Interviewer: The surface this nanobody covers is a patch of strands and loops on a bacterial biotin carboxyl carrier protein, part of acetyl-CoA carboxylase.

The target is: MGSHTITSRTPGVFYHRPSPDAEPYVTQGASVSEGDTVGLVEVMKTFHEVKADAAGTVSKILVENEDEVTIGQDLVELET

The starting binder is: EVQLVESGGGVVQPGGSLRLSCAASGFSISRYFMYWYRQAAGIERELIASILRGGITQYVDSVKGRFTISRDNSENTMYLQMNSLRAEDTGLYYCTAVVLPPNFKSQSDREEYWGQGTLVTVSS

Predicted structure:
Amino acid sequence: MGSHTITSRTPGVFYHRPSPDAEPYVTQGASVSEGDTVGLVEVMKTFHEVKADAAGTVSKILVENEDEVTIGQDLVELET
Amino acid sequence: EVQLVESGGGVVQPGGSLRLSCAASGFSISRYFMYWYRQAAGIERELIASILRGGITQYVDSVKGRFTISRDNSENTMYLQMNSLRAEDTGLYYCTAVVLPPNFKSQSDREEYWGQGTLVTVSS
Repeated sequence: MGSHTITSRTPGVFYHRPSPDAEPYVTQGASVSEGDTVGLVEVMKTFHEVKADAAGTVSKILVENEDEVTIGQDLVELET
Repeated sequence: EVQLVESGGGVVQPGGSLRLSCAASGFSISRYFMYWYRQAAGIERELIASILRGGITQYVDSVKGRFTISRDNSENTMYLQMNSLRAEDTGLYYCTAVVLPPNFKSQSDREEYWGQGTLVTVSS
């Protein structure tokens, strides 16, 4: 029904998964709940989980793995 | 067994150059977040450079333009080329590596490895 965008709270480098061998945190079409991790941002040896702030279905992943991101940048779009 | 071993430290005149090496064993450096730190006497360790899994490099302002971080995946070794050295660059230089487990949920889940350090002395 609606659309919601999860944004980055920090600058840094974005990752879809915690390690090369791991499954991605989310993929297009996945269901998420509030608090679920949808990505990871590394800055200065600190690893920030990007958490969904609403429940919904992932309609679009707006960033590539290892993209540099800025504060407020749109990362994941949910259909709510 | 995961190990990181730094080498290449020594005594150098101001304006000189050194290349530090960080030889890794027990893991492939291409899969890790890798960093150089330094520590002057009486001061906390300071992050100075990073090389991320995709090859993105970052530097603090005090070394930018003078230091270059790099790696050679085939030799499983990270390097720090230090040019235009100054007295304030004197200290112990450490390499460090971070791996996140597949089930990473918080900072306490990460694995962090440190080398023993290699001493760099810039004396006039």

What does that surface offer?

Designer: The target has nonpolar patches at V13, Y15, L40 and F47, a loop carrying P18 and P20, and charges including E42, K45 and E66. Numbering is sequential along each chain, with no antibody scheme. Every structure and outcome here is computed, with no measurement behind it.

Interviewer: Binder R53, in CDR2, lies against target Y15 and P20 and hydrogen-bonds to the P18 backbone, while binder P101 grazes P18. Should I expect R53L+P101L to boost binding?

Designer: Yes, a boost is predicted, and this mutant becomes the reference for comparison. L53 keeps both packing partners without the hydrogen bond, and L101 makes no lasting contact. An uncharged side chain may suit those target rings better, though neither mutation is isolated.

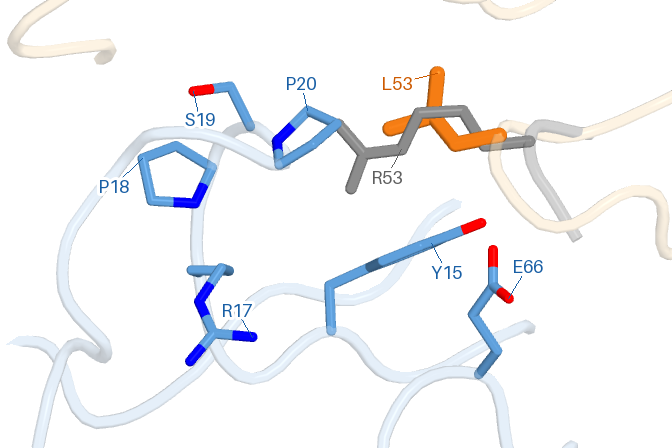
R53L near target Y15, P18 and P20, with the old side chain gray, the new one orange and target residues blue. Each close-up shows one of several predicted models, with close polar atoms joined by dashes; only those that persist from model to model count as bonds in the text.

Interviewer: Binder F33 touches target Y15, E42 and F47, L53 covers Y15 and P20, and E112 packs and pairs with K45. Any binding benefit from F33Y+L53Y+E112D?

Designer: Yes, a predicted benefit, so all three join the reference. Y33 hydrogen-bonds to the target's P18 backbone. Y53 rests on Y15, S19 and P20 and bonds to N65 and the R17 backbone, while D112 keeps the salt bridge. The tyrosines plausibly help by combining ring packing with polar anchoring.

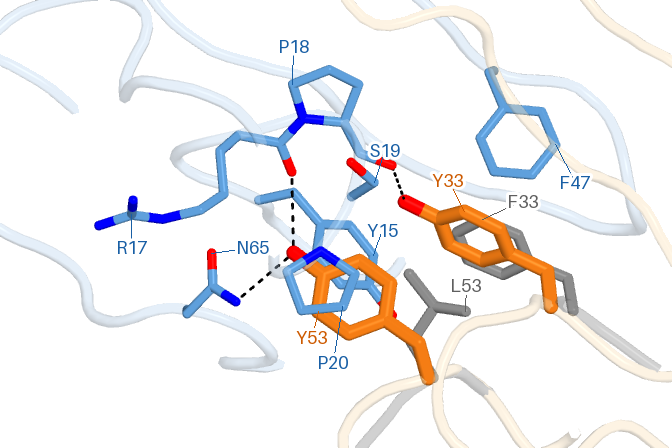
L53Y and F33Y with target Y15, R17, P18, F47 and N65.

Interviewer: Binder R31 meets target P20 and D21, Y33 bonds to P18, and F104 in CDR3 covers L40 and F47. With R31G+Y33F+F104S, would binding suffer?

Designer: Yes, predicted binding suffers. The D21 salt bridge and P18 hydrogen bond disappear, and S104 only skims target Y25 and E49. Uncovering the hydrophobic patch probably contributes.

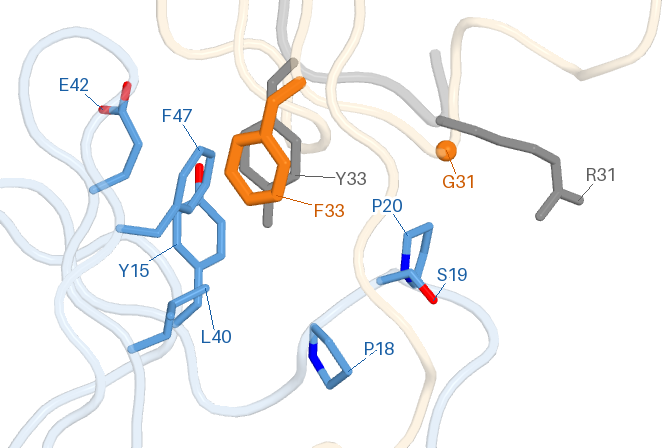
Y33F and R31G with target Y15, P18, P20 and F47.

Interviewer: Both new binder tyrosines bond to the target's backbone, while L101 hardly reaches P18. Is Y33F+Y53R+L101K a downgrade from the reference?

Designer: Yes, a predicted downgrade. F33 loses its hydrogen bond, R53 bonds to target P18 in place of R17 and N65, and K101 stays peripheral. The lost tyrosine bonds are a likely cause.

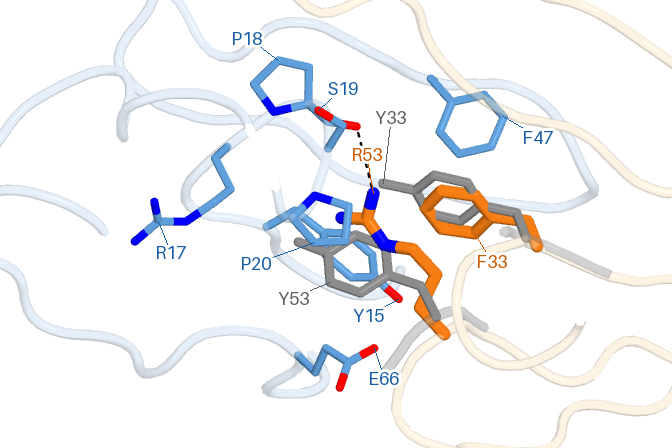
Y53R and Y33F with target Y15, R17, P18 and P20.

Interviewer: Binder Y53 bonds to target R17 and N65, I56 touches V13, E66 and E68, and K105 brushes T37 and E49. Does Y53F+I56L+K105R tend to improve or spoil binding?

Designer: It tends to spoil it in the predictions. F53 keeps the ring packing but loses those bonds, and L56 loses target E68. R105 gains a salt bridge to E49, which apparently cannot compensate.

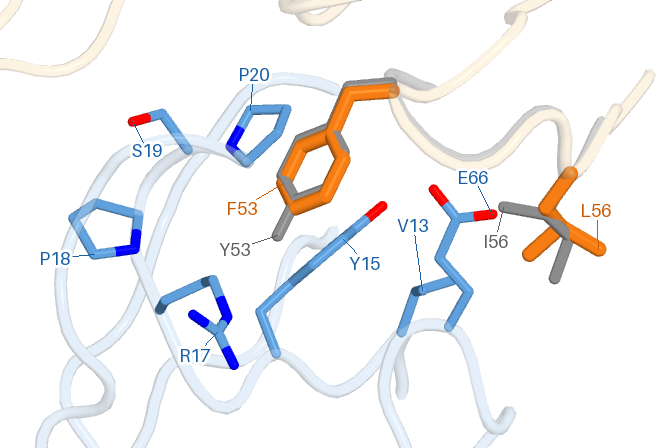
Y53F and I56L with target V13, Y15, P20 and E66.

Interviewer: Binder I56 sits by target V13, E66 and E68, and F104 on L40 and F47. Does I56Y+F104S make a better binder?

Designer: No, it is predicted to be far worse, with no reliable placement on the target. There are no new contacts to interpret, but tyrosine may crowd CDR2 while serine removes hydrophobic support from CDR3.

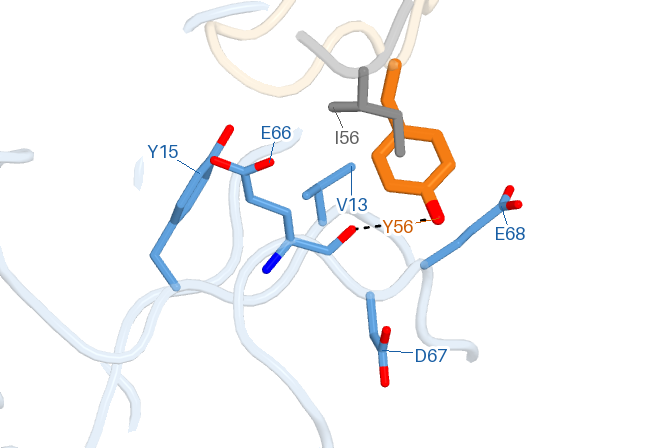
I56Y with target V13, Y15, E66 and E68.

Interviewer: Binder K105 is at the fringe near target E49, and Q107 bonds to the F47 backbone. Should I expect a boost from K105G+Q107E?

Designer: No, expect essentially no change, and the reference stays. G105 remains marginal, E107 makes no stable contact, and some CDR2 bonds to target E66 drop out. That suggests neither original side chain is essential.

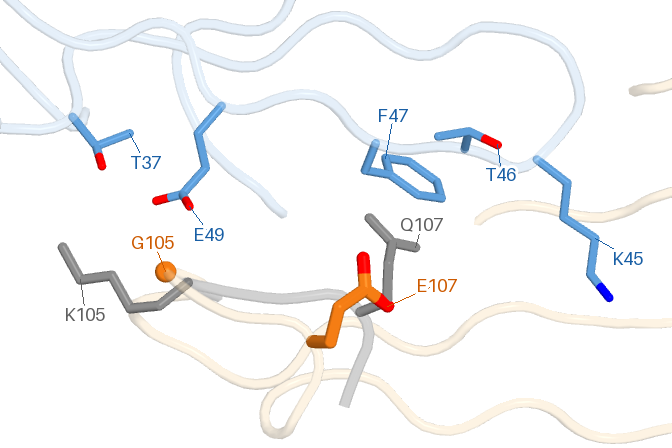
Q107E and K105G with target T37, F47 and E49.

Interviewer: Binder T96 leans on target K45, and F104 on L40 and F47. Any benefit from T96E+F104P?

Designer: None. It is a large predicted liability, and no convincing complex emerges. Proline removes the aromatic ring and may distort CDR3, while glutamate may fit poorly despite the nearby lysine.

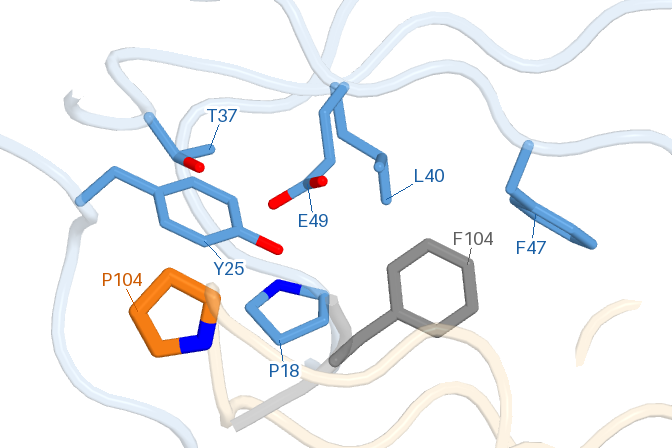
F104P overlaid on the reference pose, with target Y25, L40 and F47.

Interviewer: Binder Y53 covers target Y15 and P20, the G55 backbone bonds to E66, and L100 touches P18 and F47. Would binding suffer with Y53E+G55E+L100F?

Designer: Yes, modelled binding suffers badly, leaving the pose uncertain. The added negative charges could be repelled around target E66, and phenylalanine could be too bulky at 100.

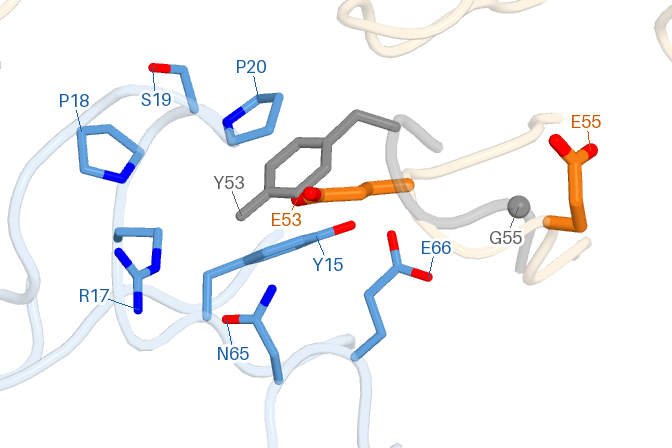
Y53E and G55E overlaid on the reference pose, with target Y15, N65 and E66.

Interviewer: Binder Y33 and Y53 both press against target Y15, while K105 scarcely meets E49. Should Y33G+Y53R+K105E count as a downgrade?

Designer: Yes, a steep predicted downgrade. G33 has no sustained contact, R53 retains only target Y15, and E105 stays at the edge. Removing both rings probably hollows out the middle of the interface.

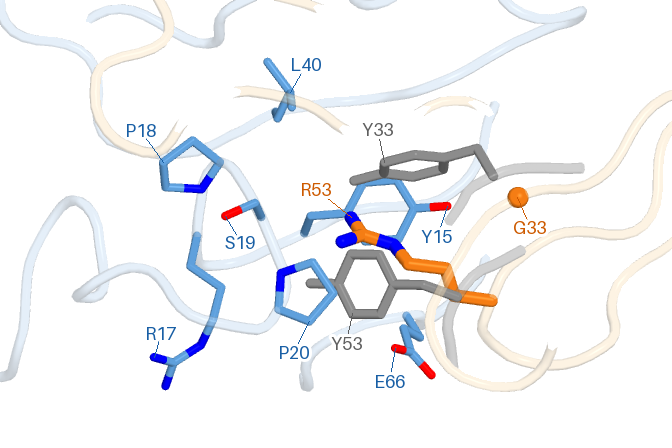
Y53R and Y33G with target Y15, R17, P18 and P20.

Interviewer: Binder R31 forms a salt bridge with target D21, and Y33 a hydrogen bond with P18. Would R31N+Y33F improve or spoil binding?

Designer: Neither, by the predictions, so the reference stands. Both interactions go, but F33 still lies against target Y15 and F47. The ring seems to matter more than its hydroxyl here. This also casts suspicion on the other mutations in the worse mutants carrying Y33F, particularly F104S and Y53R.

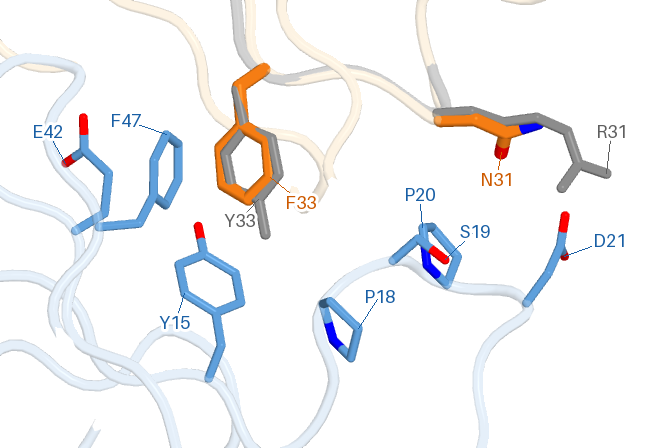
Y33F and R31N with target Y15, P18, D21 and F47.

Interviewer: Binder Y53 holds the target's proline loop, K105 grazes E49, and D112 pairs with K45. Does Y53T+K105R+D112Q give a better binder?

Designer: No, a far worse one is predicted, without a dependable pose. Threonine is probably too short to replace the tyrosine, and neutral glutamine cannot form the salt bridge.

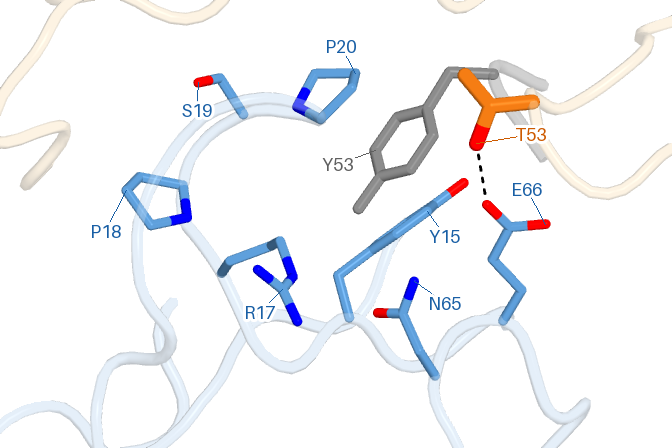
Y53T with target Y15, R17, P20 and N65.

Interviewer: Binder L52 nestles among target V13, Y15 and E42, T96 touches K45, and P102 skims P18 and A22. Is L52I+T96M+P102T likely to boost binding?

Designer: No, expect a sharp decline. The placement is unresolved, so contacts cannot explain it. Isoleucine's branching near the backbone, methionine's length and the loss of proline's rigidity are all candidates.

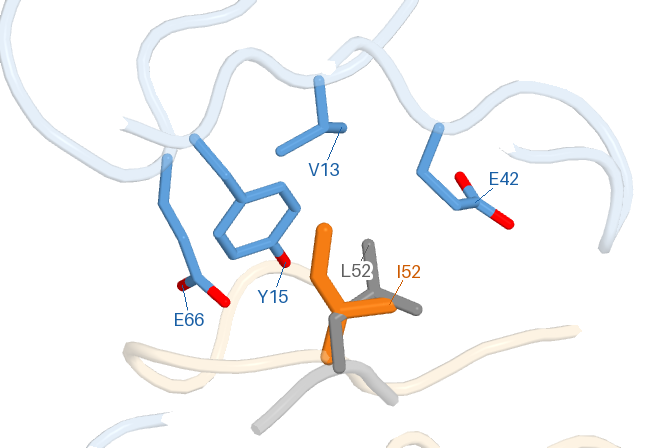
L52I overlaid on the reference pose, with target V13, Y15 and E42.

Interviewer: Binder Y53 bonds to target R17 and N65, Q58 to E68, and R110 to the K45 backbone while touching F47. Any benefit from Y53R+Q58N+R110N?

Designer: None, it is a major predicted liability, and the binder sits differently. R53 makes a backbone hydrogen bond with target E68, N58 meets M44, and N110 loses steady contact. Losing anchors on both sides of the site may allow the shift.

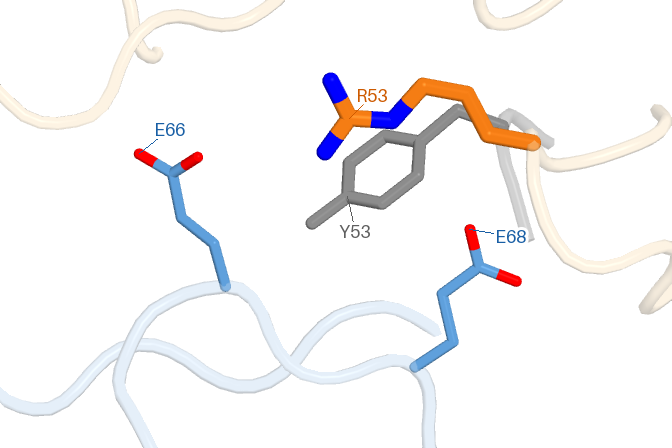
Y53R with target E66 and E68, the reference binder overlaid on the mutant's pose.

Interviewer: Binder R31 pairs with target D21, Y53 spans Y15, S19 and P20, and Q58 bonds to E68. If R31L+Y53R+Q58R were made, would binding suffer?

Designer: Yes, computed binding suffers greatly, although R58 gains a salt bridge to target E68. L31 and R53 pack only against P20, and binder L52 leaves Y15 and E42. Weaker packing around target Y15 probably outweighs the new charge pair.

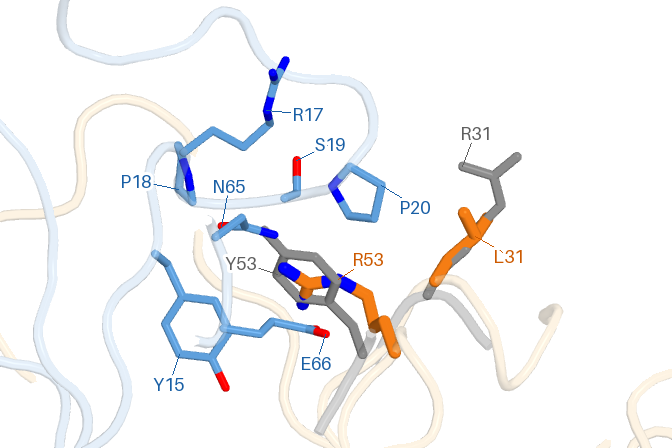
Y53R and R31L with target Y15, P20 and E66.

Interviewer: Binder T96 adjoins target K45, and F104 shields L40 and F47. Is T96Y+F104R a downgrade?

Designer: Yes, a large predicted downgrade, with no trustworthy pose. Arginine would bring charge to a nonpolar patch, and tyrosine may overfill position 96, but their effects cannot be separated.

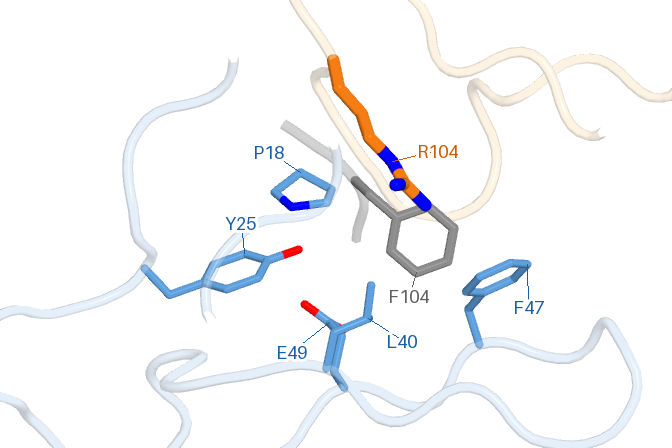
F104R overlaid on the reference pose, with target L40, F47 and E49.

Interviewer: Which design comes out best overall?

Designer: The reference carrying F33Y+R53Y+P101L+E112D relative to the start. It is predicted to bind far better than the starting binder, with moderate confidence in the modelled interface.

Its sequence is: EVQLVESGGGVVQPGGSLRLSCAASGFSISRYYMYWYRQAAGIERELIASILYGGITQYVDSVKGRFTISRDNSENTMYLQMNSLRAEDTGLYYCTAVVLLPNFKSQSDREDYWGQGTLVTVSS

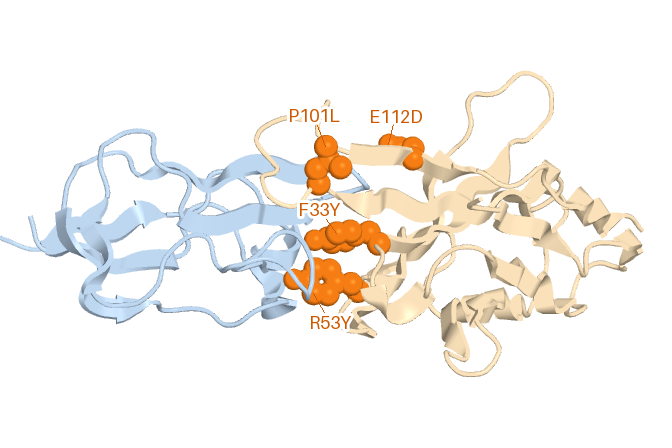
The whole final complex, with the target pale blue, the binder pale orange and side chains that differ from the start as orange spheres.

Interviewer: So what does this target want from a binder?

Designer: The predictions favor aromatic rings around target Y15 and the proline loop. At binder position 53 that means tyrosine, which both packs and hydrogen-bonds, while at 33 phenylalanine also appears acceptable. They favor hydrophobic binder residues L52 and I56 over target V13, and L100 and F104 around target F47. Target K45 is met by binder Y35, Y37, a small T96 and an acidic residue at 112. Binder positions 31, 105 and 107 look more tolerant.

Because the mutations come in groups, these assignments are inferences. The predictions argue against removing the rings at 33, 53 or 104, enlarging 56 or 96, putting acidic side chains near target E66, and trading central packing for a salt bridge at the rim.